Q: The target is profilin-1 from Caenorhabditis elegans: MSGWNAYIDTMTAAAPSIKRCAIVGAADGSVWARTEADNVFKASEEELKTFVALFNDVTQVPAKGADIEGVHYVVPRTEESLIFGKKENTGFFAVKTKSAVLIAVYEGPNEVAAQVRKAVESMQTYLNNAGY

The starting binder is this nanobody, numbered sequentially along its chain: EVQLVESGGGLVQPGGSLTLSCAASGFTFDDYALAWYRQAPGKKRELVAGISSGGSTVYMDSVKGRFTISRDNAKNSVYLQMNSLRAEDTAVYYCAAPLPPEYGYGFDYWGQGTLVTVSS

Backbone model:
């Protein structure tokens, strides 16, 4: 286990509506840290490898949607380093850093989504500035 | 209060060696990654080496094989062993910790820096 679990705690504290999250390697989807115990982030290695590869061409993602934790999301918006997925009253934000992808799955209305995005993007900036 | 204090800098000849130390306080040292950055005159600060809480390391390409980052959790300290020093390694070296928001949201923690001069 790495010391990456502290960053999981930071994101969940910054946006309490985050139900599950993970930090995974951008090249291969390997798990560096994730929420555990009652809120286990449940994604297979194969699913995560496919998921992080979406960042190779984010412009194709809205047409396909995205799968994480066995759940299919509609992707209404992408940016060069960000994918936003939505399903009913849940969603995810995923952002890419130099070496990693941060994934946060949340529940709540649009107001909550903005808070989750801010928390994830703040961590993205922080890790990029630290060289990750 | 978080504090990072670097030491061990100095003047050294090319090909020489130097060990930098960083003493940390004010946070649970064992739980966090630490890193060394450097800033040469007129250049942007750049990551030199990082070490996770579990001991996994990363290095910038130009220092691989020459520099070694390590940590001593009992002493709340991180070290940078610099071997085969070159003139381009001349810089102020900073210890850094990417700490979570409860220690100061949105802030990178940096020490004051220690100067390394490599000069023939």
């Amino acid at each position: 286990m790495s010391g990456w679990n502290a960053y999981i705690d930071t994101m969940t504290a910054a946006a309490p509506s985050i139900k599950r999250c993970a930090i995974v390697g951008a090249a291969d989807g390997s798990v560096w840290a994730r929420t555990e115990a009652d809120n286990v982030f449940k994604a297979s290695e194969e699913e995560l490898k496919t998921f992080v590869a979406l960042f190779n061409d984010v412009t194709q993602v809205p047409a396909k949607g995205a799968d994480i934790e066995g759940v299919h999301y509609v992707v209404p918006r992408t940016e060069e380093s960000l994918i936003f997925g939505k399903k009913e009253n849940t969603g995810f934000f995923a952002v890419k850093t130099k070496s990693a992808v941060l994934i946060a799955v949340y529940e709540g209305p649009n107001e909550v989504a903005a808070q989750v995005r801010k928390a994830v993007e703040s961590m993205q900036t922080y890790l990029n500035n630290a060289g990750y | 209060e978080v504090q990072l204090v670097e030491s061990g800098g100095g003047l050294v000849q090319p090909g020489g060696s130097l060990t930098l130390s960083c003493a940390a306080s004010g946070f649970t040292f064992d739980d966090y990654a630490l890193a060394w950055y450097r800033q040469a005159p007129g250049k942007k600060r750049e990551l030199v080496a990082g070490i996770s809480s579990g001991g996994s390391t990363v290095y910038m390409d130009s220092v691989k094989g020459r520099f070694t980052i390590s940590r001593d959790n009992a002493k709340n300290s991180v070290y940078l062993q610099m071997n085969s020093l070159r003139a381009e390694d001349t810089a102020v070296y900073y210890c850094a910790a990417p700490l979570p928001p409860e220690y100061g949201y949105g802030f990178d923690y940096w020490g004051q820096g220690t100067l390394v001069t490599v000069s023939s």

A: Every structure and binding outcome here is a computed prediction, not a measurement.

Q: Before I put Glu102Pro and Phe107Tyr on the order sheet, do they hurt binding?

A: No, predicted binding is equally poor. Both sit in the binder's CDR3 loop, and with or without them the nanobody has no reliable placement on profilin. The starting sequence remains the working design.

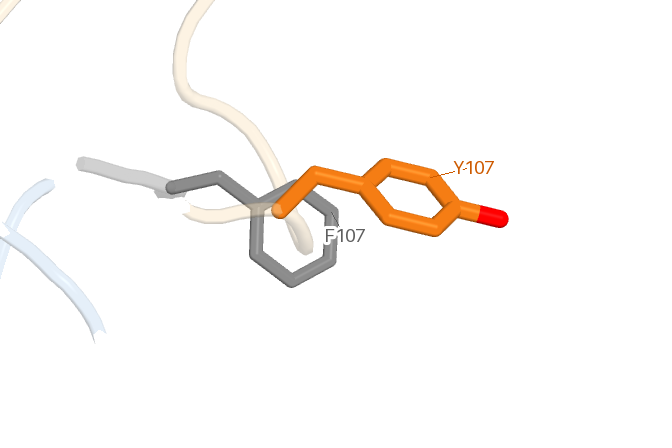
Phe107Tyr, with the old binder overlaid on the new pose, shows the old side chain in gray and the new in orange; target residues, blue in close-ups, are too distant to appear. In every panel, a dashed line is a polar contact in that particular model; the discussion ignores those that don't recur across predictions.

Q: Would Ser53Thr with Glu102Pro bind any differently from the working design?

A: No, the prediction is just as poor. Adding a methyl group in CDR2 alongside the proline leaves the placement uncertain, so neither is kept.

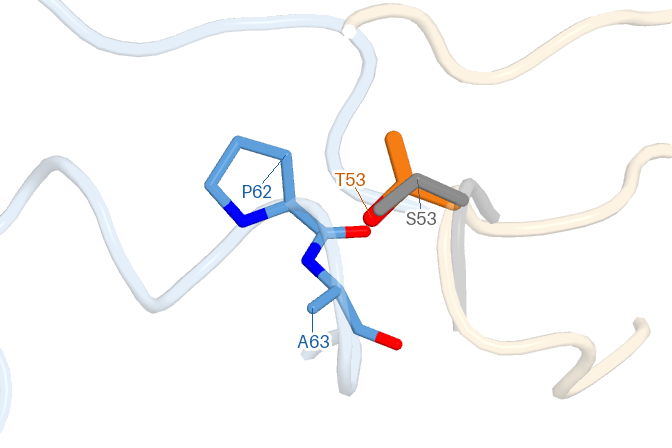
Ser53Thr is shown in an overlay beside target Pro62 and Ala63.

Q: If we make Ser56Asn and Glu102Pro, do we lose affinity?

A: No, predicted affinity stays equally poor. With this longer polar side chain in CDR2, there are still no trustworthy contacts to interpret. The working design stands.

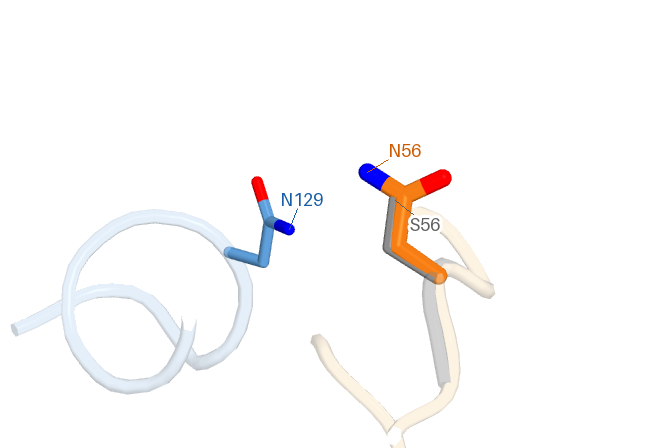
Ser56Asn is shown in an overlay beside target Asn129.

Q: Before I order Asp30Ser with Glu102Pro, does binding suffer?

A: No, the pair is predicted to be neutral. Removing a negative charge from CDR1 as well as CDR3 still gives no dependable pose, so we keep the starting sequence.

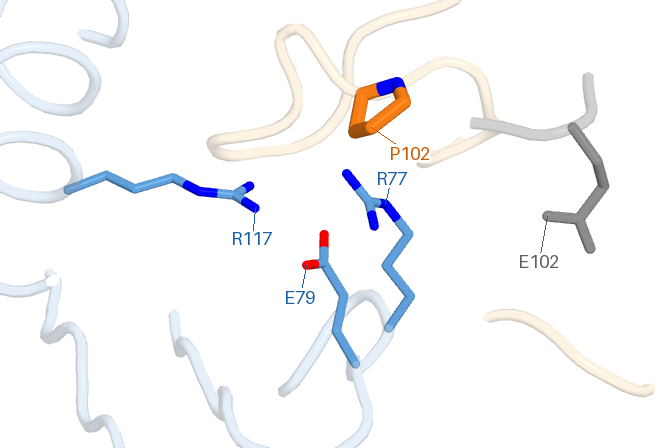
Glu102Pro is shown in an overlay beside target Arg77, Glu79 and Arg117.

Q: Would Ser52Gly and Gly55Asp change how the nanobody binds?

A: Yes, it is predicted to bind far more strongly. With these CDR2 replacements, a well-defined pose appears. Binder Gly52 grazes target Pro62 and Val74, while binder Asp55 forms a backbone-to-backbone hydrogen bond with target Ala63. Losing the serine side chain may let the loop lie closer, though this round cannot separate the two replacements. Both enter the working design.

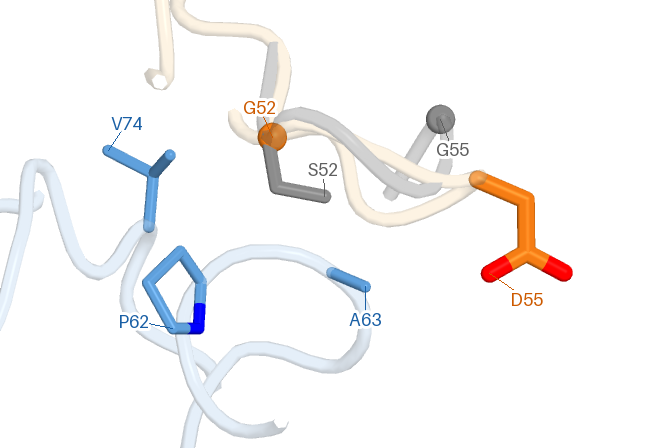
Ser52Gly and Gly55Asp are shown in an overlay beside target Pro62, Ala63 and Val74.

Q: If we make Ser53Thr, Ser56Asp and Glu102Pro, do we lose affinity?

A: Yes, predicted affinity probably falls, so none is kept. Binder Thr53 retains serine's hydrogen bonds to the backbone of target Pro62 and Ala63 and adds packing against that proline. Binder Asp56, like serine, rests against target Lys64 and hydrogen-bonds to His72, but also presses on that histidine. Binder Pro102 loses glutamate's faint contact with target Arg77 and Glu79.

Elsewhere, binder Gly104 switches its backbone hydrogen bond from target Arg117 to Arg77, while binder Tyr37 and Tyr105 gain contacts with target Asn110 and Arg117, respectively. These mixed changes offer no clear cause.

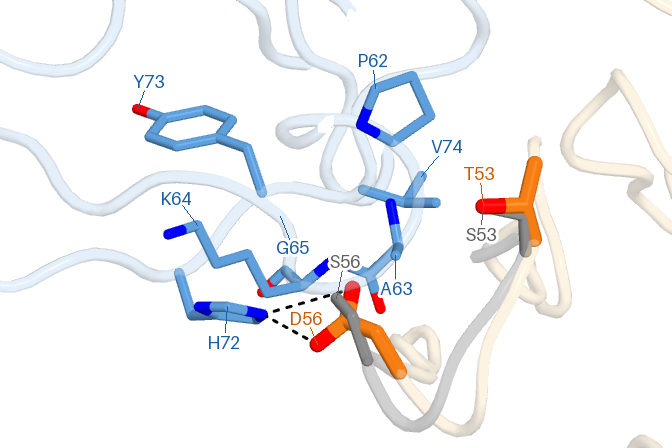
Ser56Asp and Ser53Thr are shown with target Pro62, Ala63, Lys64 and His72.

Q: Before I order Ser56Asp alone, does it hurt binding?

A: Yes, predicted binding probably suffers. Aspartate again adds packing against target His72, and binder Ser53 and Tyr105 settle against target Pro62 and Arg117, respectively. However, binder Gly104 loses its backbone hydrogen bond to that arginine, which might outweigh the gains. The working design keeps serine.

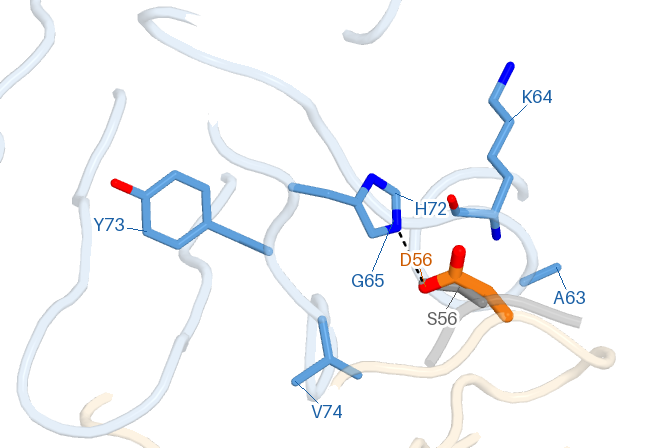
Ser56Asp is shown with target Lys64, His72 and their neighbors.

Q: Would Asp31Thr, Ser56Asp and Leu99Lys together bind any differently?

A: No, predicted binding is about the same. In CDR1, Thr31 only brushes target Pro62, as aspartate does. In CDR3, Lys99 gains a backbone hydrogen bond to target Arg77, where leucine has no lasting contact. Binder Asp56 adds packing against target His72 while binder Val58 loses it, and binder Tyr103 gains a hydrogen bond to target Glu121. Gains and losses may cancel, and the working design is unchanged.

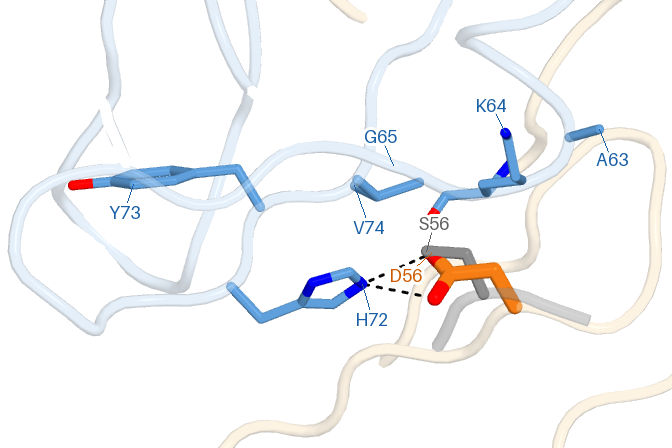
Ser56Asp is shown with target Lys64, His72, Tyr73 and Val74.

Q: If we make Leu99Lys, Pro100Glu and Glu102Pro, do we lose affinity?

A: No, we gain predicted affinity, and all three CDR3 replacements join the working design. Binder Lys99 again bonds through its backbone to target Arg77, which binder Glu100 only skims, as proline does. Binder Pro102 trades glancing contacts with target Arg77 and Glu79 for a backbone hydrogen bond to target Arg117. Binder Pro101 now lies against target Arg77 and Glu79, and binder Tyr105 against target Arg117.

Because proline restricts the backbone, moving it may shape the loop to suit both arginines, but no single replacement can take the credit.

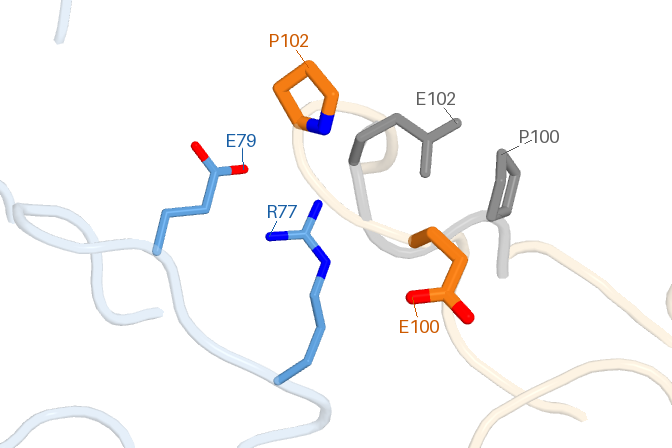
Glu102Pro and Pro100Glu are shown with target Arg77 and Glu79.

Q: Before Gly50Leu goes on the order sheet, does it hurt binding?

A: Yes, predicted binding suffers greatly. Gly50, in CDR2, lightly touches target Val74, whereas with leucine the nanobody has no reliable placement. There is probably too little room for a bulky side chain, so glycine stays.

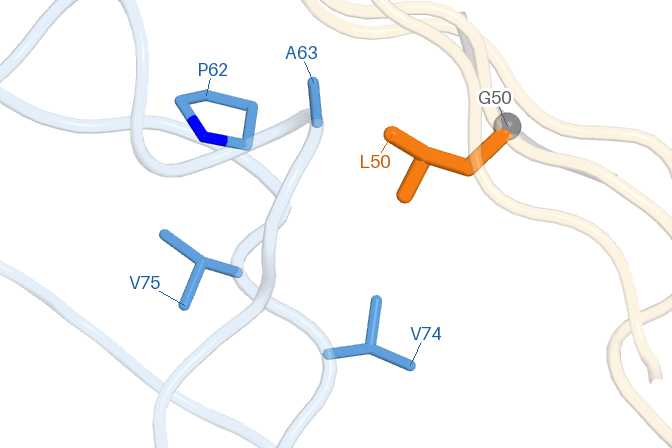
Gly50Leu is shown in an overlay beside target Pro62, Ala63, Val74 and Val75.

Q: Would Ser53Thr, Ser56Asp and Tyr103Glu make any difference to binding?

A: No, essentially none is predicted. Binder Thr53 matches serine's contacts. Binder Asp56 gives up a hydrogen bond to the backbone of target Lys64 and gains packing against target His72. In CDR3, Glu103 keeps tyrosine's hydrogen bond to target Arg77, plausibly because it comes from the binder's backbone. None is carried forward.

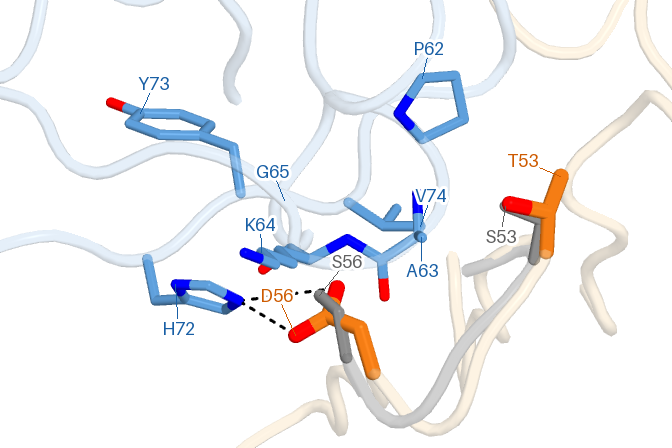
Ser56Asp and Ser53Thr are shown near target Pro62, Ala63, Lys64 and His72.

Q: If we make Gly52Ser, Asp55Gly and Glu100Pro, do we lose affinity?

A: Yes, predicted affinity falls sharply. In the working design, these positions make only light contact with target Pro62, Ala63, Val74 and Arg77, yet restoring the starting residues leaves no dependable pose. That suggests loop shape or clearance matters. The CDR2 pair is the likelier cause, since earlier designs dock with binder Pro100. The working design stands.

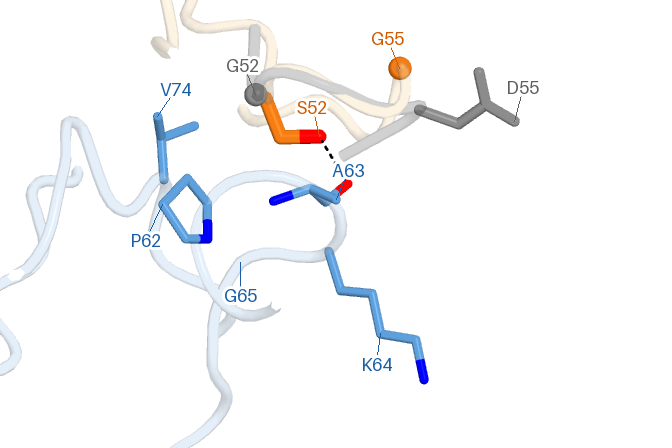
Gly52Ser and Asp55Gly are shown with target Pro62, Ala63, Lys64 and Val74.

Q: Before I order Ser53Thr, Gly54Ala, Ser56Asp and Pro101Ala, do they hurt binding?

A: No, they are predicted to help, and all four enter the working design. In CDR2, Ala54 nestles against target Ala63, which glycine only grazes. Binder Thr53 preserves serine's contacts, and Asp56 again exchanges a hydrogen bond to target Lys64 for packing against target His72. In CDR3, Ala101 still meets target Glu79, but both it and binder Pro98 lose packing against target Arg77.

The replacements at 53 and 56 bring no gain in earlier rounds, so the alanines may be responsible, though neither is tested alone.

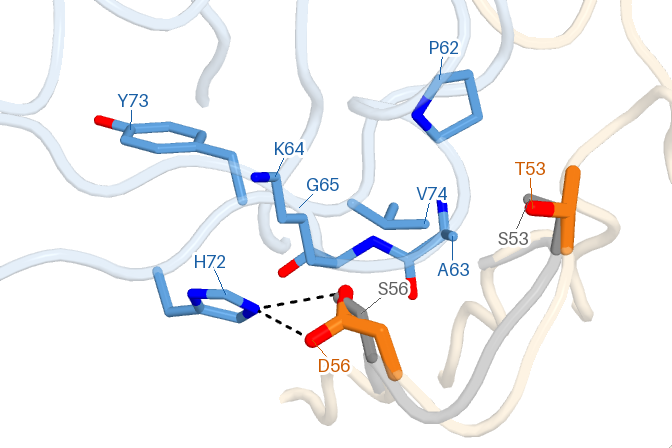
Ser56Asp and Ser53Thr are shown beside target Pro62, Ala63, Lys64 and His72.

Q: Would Pro102Asp and Tyr103Asp bind any differently from the working design?

A: Yes, more weakly in the prediction, so neither is kept. Binder Asp102 retains the backbone hydrogen bond to target Arg117 but puts a negative charge near target Glu79, which probably repels it. Binder Asp103 loses the backbone bond to target Arg77 and merely skims Arg117. Binder Pro98 and Ala101 gain contacts with target Arg77, but binder Tyr59 and Phe107 lose backbone bonds to target Lys87 and Asn110, respectively, suggesting a wider disturbance.

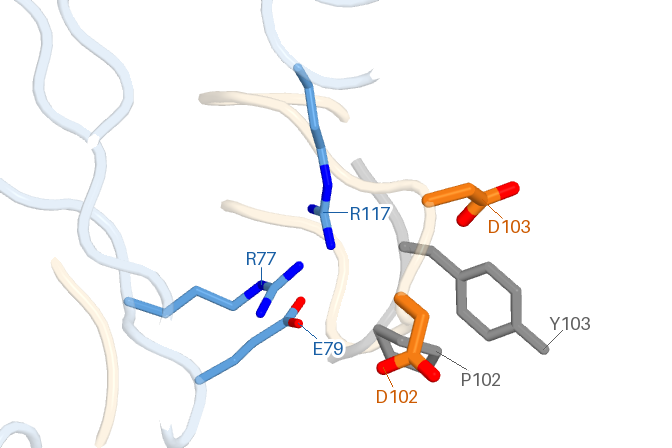
Pro102Asp and Tyr103Asp are shown with target Arg77, Glu79 and Arg117.

Q: Which design is best overall?

A: The one carrying Ser52Gly, Ser53Thr, Gly54Ala, Gly55Asp, Ser56Asp, Leu99Lys, Pro100Glu, Pro101Ala and Glu102Pro. It has a confidently modelled interface and far better predicted binding than the start: EVQLVESGGGLVQPGGSLTLSCAASGFTFDDYALAWYRQAPGKKRELVAGIGTADDTVYMDSVKGRFTISRDNAKNSVYLQMNSLRAEDTAVYYCAAPKEAPYGYGFDYWGQGTLVTVSS

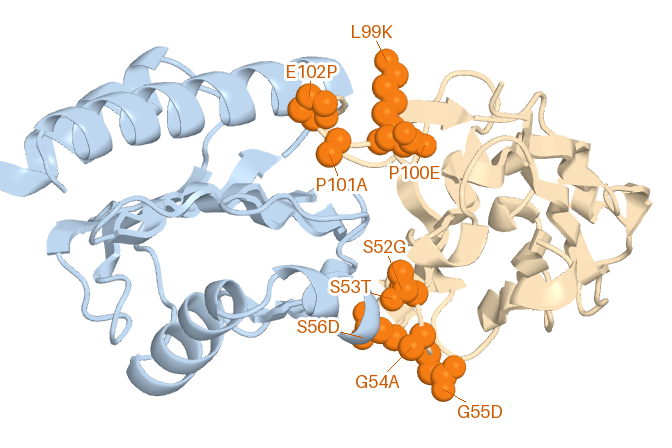
The whole complex shows the target in pale blue, the binder in pale orange and the changed side chains as orange spheres.

Q: What does this target want from a binder?

A: The predictions favor a compact CDR2 against target Pro62 to Lys64 and His72 to Val74. That means glycine at binder position 50, Gly52 together with Asp55, serine or threonine at 53 for hydrogen bonding, and a small residue such as alanine at 54. Aspartate at 56 is tolerated in combination but probably unhelpful alone.

In CDR3, they favor a backbone that hydrogen-bonds to target Arg77 and Arg117, as it does with Lys99, Glu100, Ala101 and Pro102. Unchanged aromatic and hydrophobic residues supply packing: binder Tyr32 against target Arg77, Tyr105 against target Ala113, Ala114 and Arg117, Phe107 against target Val74, Pro76 and Lys86, Val58 against target His72 to Val74, and framework Leu47 against target Lys86 to Glu88.

They disfavor bulk at binder position 50, restoring Ser52 and Gly55 together, and paired aspartates at 102 and 103 near target Glu79.